# Nanobody design against an esterase from Actinoplanes toevensis

Target, an esterase from Actinoplanes toevensis: MVGWSDAGLDDLAFAARHPGAVDRVALVSTPIPDGDPAFDLSEMTAKALLLFGAKEPRTGSRHGTWWQRHLPNARLEMNPAGDHDLLTPMWTRVLSHLAPRCKR

Starting nanobody (both chains numbered sequentially, not by an antibody scheme): QVQLVESGGGLVQPGGSLRLSCAASGFTFSNYDMYWVRQAPGKGPEWLSHMDPSGSSAKYTDSVKGRFTISRDNAKNTLYLQMNSLKPDDTAVYYCVALRKGYVISAYWGQGTQVTVSS

The predicted pose of the binder on its target:
């Protein structure tokens, strides 16, 4: 079972609590939380890019679909070749998503 | 309140130099990866340079290596970009970016400062 560290839960809570400062996030192979978060995921209104690999053994499509269902403003992209190191090949996609909309 | 404010941009002739500054407030600056990003009209953002939280490691894209130098002063909560041997192709808005990595990846962006390199 994939577990969340305190730092991981803090990152998630920060995004939910600071919608003015954090309007775009990326979740790359991010596991489903172990239990209920201390806050409501529907409050996480930042535009979320969800990048998950079809060949990732731990946090594959089931985890990506879970996030897409539970976040109000999310886009799931499944990489059919993606495995344990999805962030490195997808870094340009992540940076493009994180850029401010009015500055693209 | 999180704030990143760039300054030091302006109009400069080819071959000239500029030093950009980015003043940070509202977060623990010394804990963040910092980046310089530029965006020319009609183009996507270009991530030019990165410096780790301690200031011990600096990285650059090929287009600016040897001409640009990133540095940070954690005591003053300030990031810098020294830009030498400027070319017309360097004309862009330059942004300071603080990045939070982890399970959820997010970034704070400044408002940008305009650099124009023209005769």
């Amino acid at each position: 079972m994939v577990g969340w560290s305190d730092a991981g839960l803090d990152d998630l809570a920060f995004a939910a609590r600071h919608p003015g400062a954090v309007d775009r996030v990326a979740l790359v192979s991010t596991p489903i939380p172990d239990g209920d978060p201390a806050f409501d995921l529907s409050e996480m209104t930042a535009k979320a890019l969800l990048l998950f690999g079809a060949k990732e053994p731990r946090t594959g499509s089931r985890h990506g679909t879970w996030w897409q269902r539970h976040l109000p403003n999310a886009r799931l992209e499944m990489n059919p070749a993606g495995d344990h190191d999805l962030l490195t090949p997808m870094w340009t996609r992540v940076l493009s998503h994180l850029a401010p909309r009015c500055k693209r | 309140q999180v704030q990143l404010v760039e300054s030091g941009g302006g109009l400069v002739q080819p071959g000239g130099s500029l030093r950009l500054s980015c003043a940070a407030s509202g977060f623990t600056f010394s804990n963040y990866d910092m980046y310089w990003v530029r965006q020319a009209p009609g183009k996507g953002p270009e991530w030019l340079s990165h410096m780790d939280p301690s200031g011990s490691s600096a990285k650059y894209t090929d287009s600016v290596k040897g001409r640009f130098t990133i540095s940070r002063d954690n005591a003053k909560n300030t990031l810098y970009l020294q830009m030498n041997s400027l070319k017309p192709d360097d004309t862009a808005v330059y942004y300071c970016v603080a990045l939070r990595k982890g399970y959820v990846i997010s970034a704070y962006w400044g408002q940008g400062t305009q650099v124009t390199v023209s005769s």

All structures and effects on binding described here were computed by structure prediction rather than measured.

## 1. Y103→R/Y108→D

Both edits replaced tyrosines in the binder's CDR3. Y103 lay against target W4, G8, T30 and P31, with a backbone hydrogen bond to T30, while Y108 rested on target F14, A21 and V22.

The variant scored below the starting sequence, which remained the parent. R103 kept the backbone bond but lost target W4, and D108 found no steady partner. Charged side chains probably suited these largely nonpolar patches less well, although neither edit was tested alone.

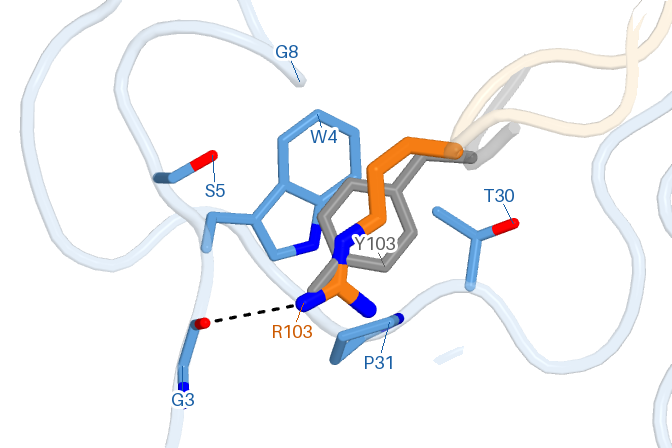
Y103→R near target W4, G8, T30 and P31, with the old side chain gray, the new one orange and target residues blue. Only one of the repeated predictions is pictured each time, with dashes for its possible hydrogen bonds; the description keeps to bonds found in a majority of the models.

## 2. L99→I/V104→L

In CDR3, L99 touched the target's helical W91, and V104 sat among target D11, L12, V25 and L27, between a helix and a strand.

The modelled interface improved, and both edits entered the parent sequence. I99 still touched target W91, which binder I105 now met too. L104 kept target L12 and V25 and reached M44, though it left D11 and L27 in this model. The longer leucine may have filled the hydrophobic pocket more deeply, but the gain belonged to the pair.

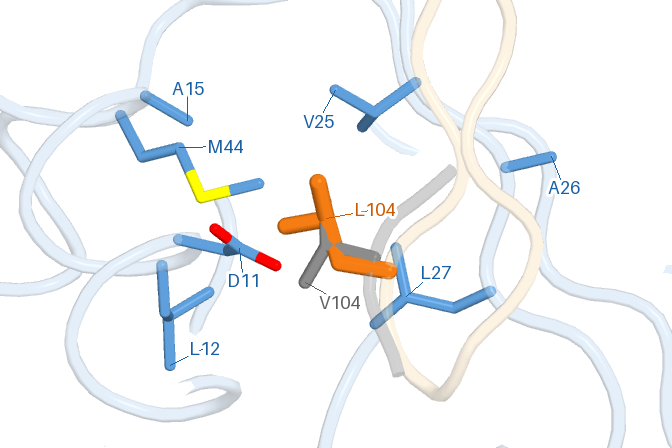
V104→L among target D11, L12, V25, L27 and M44.

## 3. N31→D

Binder N31, in CDR1, had no steady contact with the target.

The variant scored level with the parent sequence and was not kept. D31 found no partner either, so the added charge probably lay too far from the interface to matter.

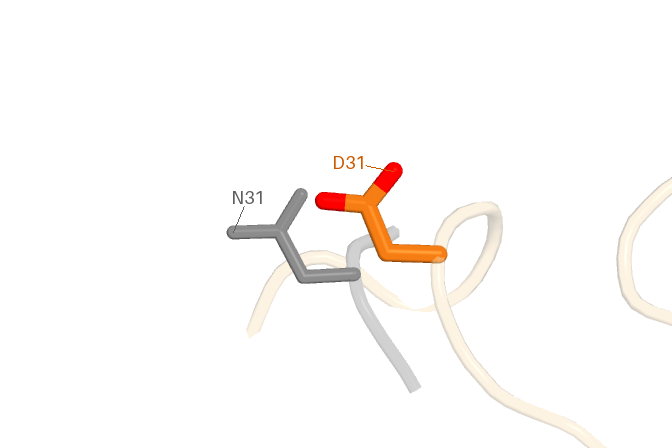
N31→D, with no target residue close enough to be drawn.

## 4. I99→V/Y103→I

Binder I99 touched target W91. Y103 lay against target G3, W4, T30 and P31 and hydrogen-bonded to the backbones of G3 and T30.

This time the modelled interface deteriorated, and the parent sequence stayed. V99 preserved the W91 contact. I103 touched target W4 and G8 and kept its backbone bond to T30, but lost the G3 bond and the packing against T30 and P31. Isoleucine has neither a flat ring nor a side-chain hydrogen-bonding group, which may explain the decline, though the shorter V99 could have contributed.

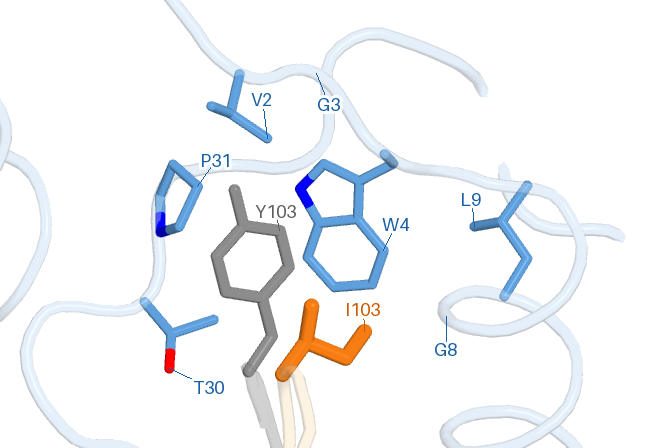
Y103→I beside target G3, W4, G8, T30 and P31.

## 5. Y35→L/Y103→H/S106→W

Binder Y35, in CDR1, hydrogen-bonded to target W91. In CDR3, Y103 occupied the site formed by target G3, W4, T30 and P31, and S106 only grazed target V22, R24, V25 and L98.

The variant scored above the parent sequence, and all three edits were carried forward. L35 gave up the hydrogen bond and touched target L95, while H103 preserved the bonds to target G3 and T30 with a smaller ring. W106 spread over target D11, F14 and V22, and framework P45 gained target K103. Covering an underused, partly hydrophobic surface with tryptophan was a plausible source of the gain, but the edits were not separated.

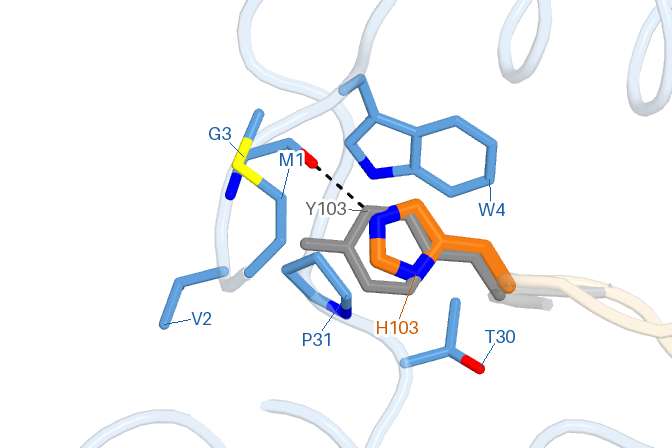
Y103→H beside target G3, W4, T30 and P31.

## 6. I99→L/W106→L

In this parent sequence, binder I99 only brushed target W91, L95 and L98, while W106 covered target D11, F14 and V22.

The modelled interface deteriorated sharply, and the edits were dropped. L99 settled against target W91, but L106 touched only V25, and binder P45 lost target K103. Since L99 merely restored the starting residue, the likelier cause was that leucine could not span the surface the tryptophan ring had covered.

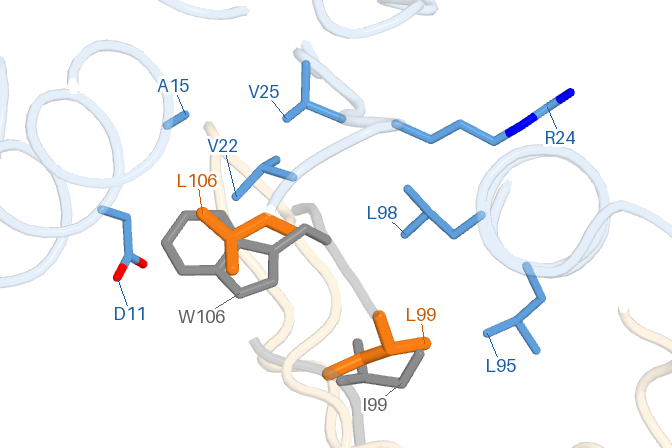
W106→L and I99→L, with target D11, V22, V25, L95 and L98.

## 7. L35→D/R100→H/L104→Y

Binder L35 touched target L95. In CDR3, R100 formed a salt bridge with target D11, and L104 nestled against target L12, L27 and M44.

The result scored far below the parent sequence and was discarded. D35 hydrogen-bonded to target W91, H100 touched D11 without a salt bridge, and Y104 lost M44. Neighbouring binder H103 also slipped off target T30 and P31. The missing charge pair and a bulky, polar ring in a hydrophobic pocket may both have hurt.

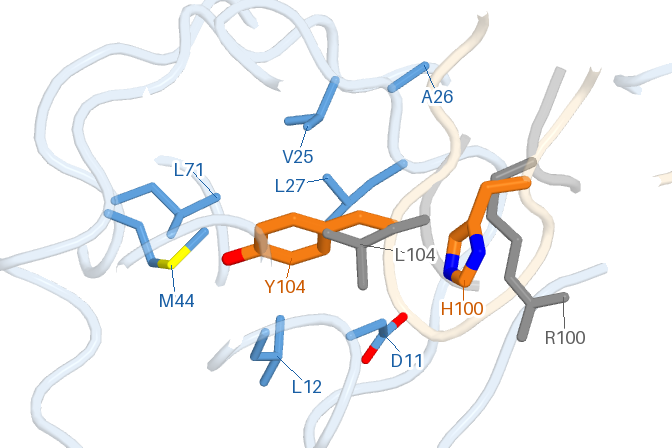
L104→Y and R100→H, with target D11, L12, L27 and M44.

## 8. L35→I/R100→L/H103→Y

Binder L35 lay against target L95, and R100 paired with target D11. H103 touched target W4, T30 and P31 and bonded to the backbones of G3 and T30.

A large deterioration of the modelled interface left the parent sequence in place. I35 touched target W91 as well as L95. Y103 extended to target G8, L12 and W67 and traded the G3 hydrogen bond for one to the backbone of P31. L100, however, made no steady contact, so the wider packing elsewhere may have failed to offset the lost salt bridge.

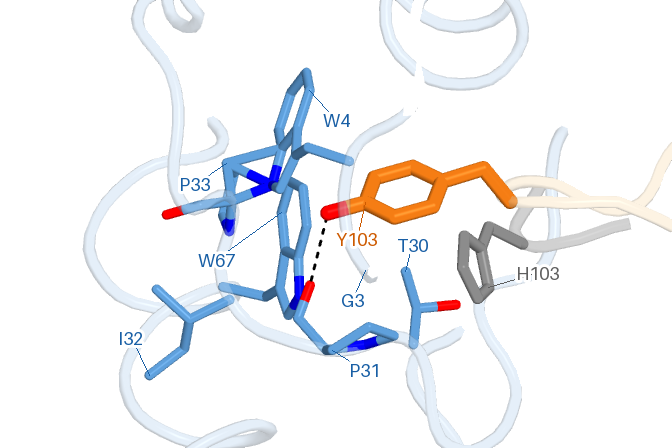
H103→Y near target G3, W4, T30, P31 and W67.

## 9. R100→Q

This single edit replaced the binder arginine that formed the salt bridge with target D11.

The variant scored below the parent sequence, so arginine stayed. Q100 still hydrogen-bonded to target D11, while binder W106 gained target V25 and P45 lost target K103. With the edit isolated, the comparison suggested that a neutral hydrogen bond was an incomplete substitute for arginine's charged pairing.

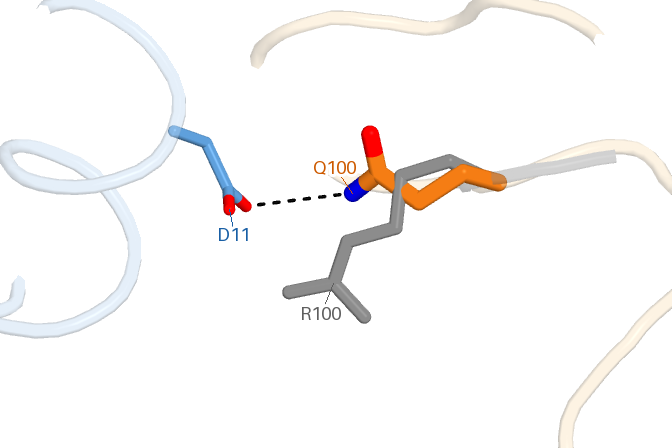
R100→Q opposite target D11.

## 10. H103→F/L104→V/W106→R

All three edits fell in CDR3. H103 bonded to target G3 and T30 and touched W4 and P31, L104 met target L12, L27 and M44, and W106 covered target D11, F14 and V22.

The modelled interface deteriorated greatly, and none was retained. F103 lost target G3 and W4, and V104 no longer reached M44. R106 formed a salt bridge with target D11 but abandoned F14 and V22. That new charge pair, even with a new hydrogen bond from binder K59 to target T88, apparently could not repay the combined losses.

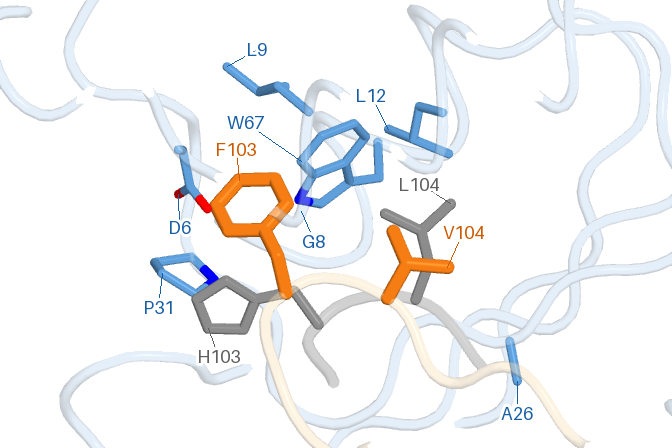
H103→F and L104→V, with target G8, L12, P31 and W67.

## 11. R100→Q/L104→S/Y108→I

Binder R100 paired with target D11, L104 filled the pocket of target L12, L27 and M44, and Y108 only skimmed target F14, A21 and V22.

This variant scored far below the parent sequence and was set aside. The prediction gave no reliable binding arrangement, so new contacts could not be read. Q100 had already been unfavorable alone, and a small, polar serine would be expected to leave the hydrophobic pocket poorly filled.

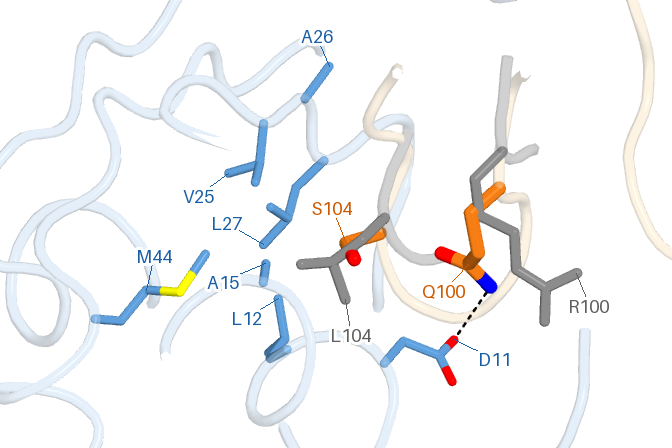
L104→S and R100→Q, with target D11, L12, V25, L27 and M44.

## 12. I105→Y/W106→N

In CDR3, I105 made a backbone-to-backbone hydrogen bond with the target's strand residue A26 and touched A26 and L87. W106 lay across target D11, F14 and V22.

The modelled interface deteriorated steeply, so the parent sequence was unchanged. Y105 retained the isoleucine's contacts and added target V28, whereas N106 merely grazed target R24 and L98. Binder L35 also shifted from target L95 to W91. Losing the tryptophan's broad surface again seemed the likelier cause, though Y105 was not tested separately.

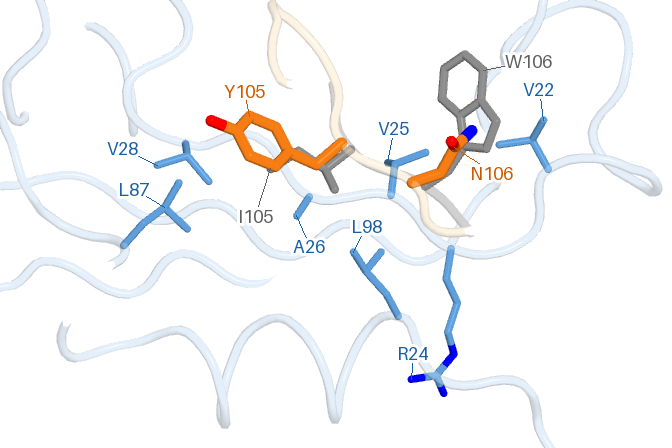
I105→Y and W106→N, with target V22, R24, A26, V28, L87 and L98.

## 13. L35→Y

Binder L35 touched target L95, and this edit restored the starting CDR1 tyrosine.

The modelled interface improved, and Y35 joined the parent sequence. The contacts did not explain why: Y35 only brushed target W91, and binder P45 lost target K103. The result did suggest that the gain in variant 5 had come from H103, W106 or both, rather than from L35.

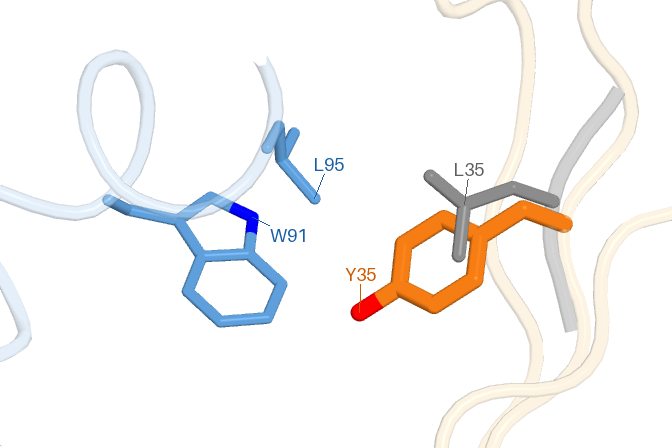
L35→Y near target W91 and L95.

## 14. R100→K/K101→W/L104→F

In CDR3, R100 paired with target D11 and K101 leaned on target W91. L104 now touched target D11, L12, V25, L27 and M44.

The variant scored far below the parent sequence and was not adopted. K100 kept the salt bridge, W101 extended to target L87 and L95, and F104 added target W4 and W67 while leaving D11. Binder I99 lost target W91. The large rings may have crowded the loop, but the mostly expanded contacts offered no clear explanation.

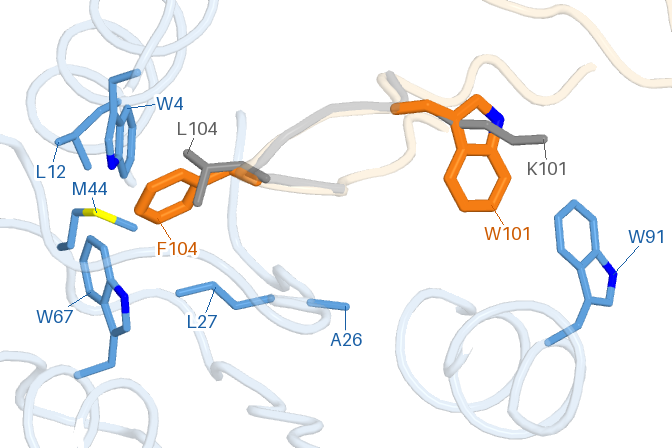
L104→F and K101→W, with target W4, L12, L27, M44, W67 and W91.

## 15. I99→F/R100→W/H103→Q

Binder I99 touched target W91, and R100 paired with target D11. H103 lay against target W4, T30 and P31, bonding to G3 and T30.

Here the modelled interface deteriorated severely, and the parent sequence stood. F99 reached target L95 and L98 as well as W91, and W100 hydrogen-bonded to D11 without a charge pair. Q103 gained a backbone bond to target D11 but lost the G3 bond and the packing against T30 and P31. Losing both the salt bridge and the histidine's fit probably outweighed the additions.

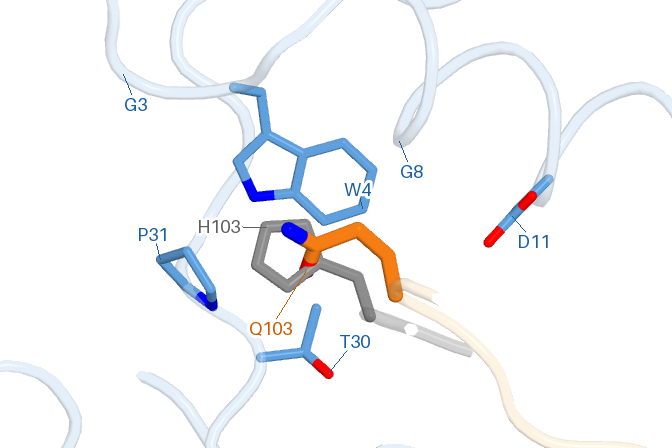
H103→Q among target G3, W4, G8, D11, T30 and P31.

## 16. R100→K/H103→Y

Binder R100 formed the salt bridge with target D11, and H103 occupied the site of target G3, W4, T30 and P31.

The pair scored below the parent sequence and was not kept. K100 preserved the salt bridge, Y103 preserved the histidine's hydrogen bonds and packing partners, and framework W109 gained a bond to the backbone of target L98. These contacts did not account for the decline. Finer geometry may have favored arginine, histidine or both.

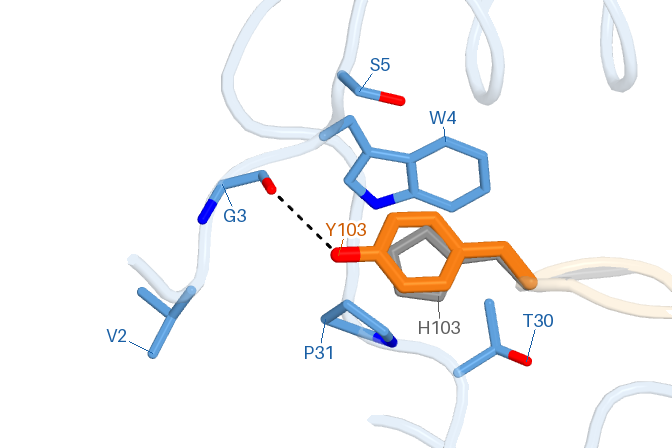
H103→Y beside target G3, W4, T30 and P31.

## 17. L104→F

Binder L104 sat among target D11, L12, V25, L27 and M44.

With this edit alone, the variant scored far below the parent sequence, and leucine stayed. F104 reached target W4 and W67 but left D11 and V25, and binder H103 lost its hydrogen bond to target G3. The rigid ring probably fitted the pocket poorly and disturbed its neighbour. This edit could also have explained much of the decline in variant 14.

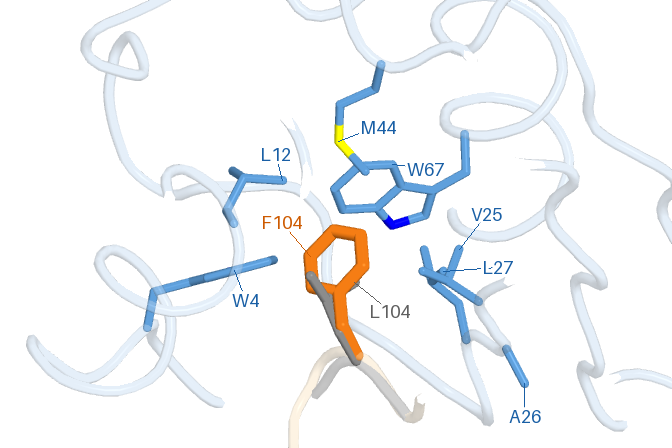
L104→F among target W4, L12, V25, L27, M44 and W67.

## The final design and what the target favors

The best design was variant 13: QVQLVESGGGLVQPGGSLRLSCAASGFTFSNYDMYWVRQAPGKGPEWLSHMDPSGSSAKYTDSVKGRFTISRDNAKNTLYLQMNSLKPDDTAVYYCVAIRKGHLIWAYWGQGTQVTVSS

It differed from the start by L99→I/Y103→H/V104→L/S106→W and scored far above it, with a confidently predicted interface.

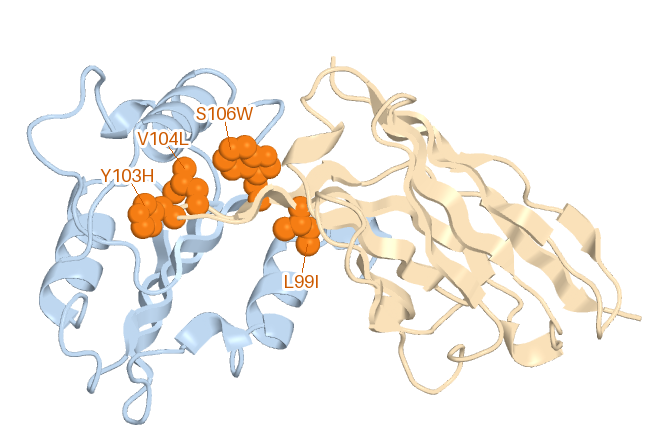
The final complex, with the target pale blue, the binder pale orange and side chains that differ from the start as orange spheres.

CDR3 carried most of the modelled interface. The predictions favored arginine at binder position 100, paired with target D11, and histidine at 103, lying against target W4, T30 and P31 and bonding to G3 and T30. They favored leucine at 104, in the pocket of target L12, V25, L27 and M44, and a broad tryptophan at 106, over target D11, F14 and V22. Evidence was most direct for R100 and L104, each tested by a single edit.

Binder I105 held the backbone bond to target A26 and joined I99 and K101 against target W91, near which tyrosine was preferred to leucine at position 35. Framework Q39, P45, W47, Y95 and W109 added unedited contacts along the target's C-terminal stretch, from L95 to R104.

The predictions argued against removing the charge at binder position 100, placing an aromatic ring at 104, or exchanging W106 for a smaller or charged residue, though those last edits always came with others. They favored side chains matched to each site in size and chemistry over those that simply touched more of the target.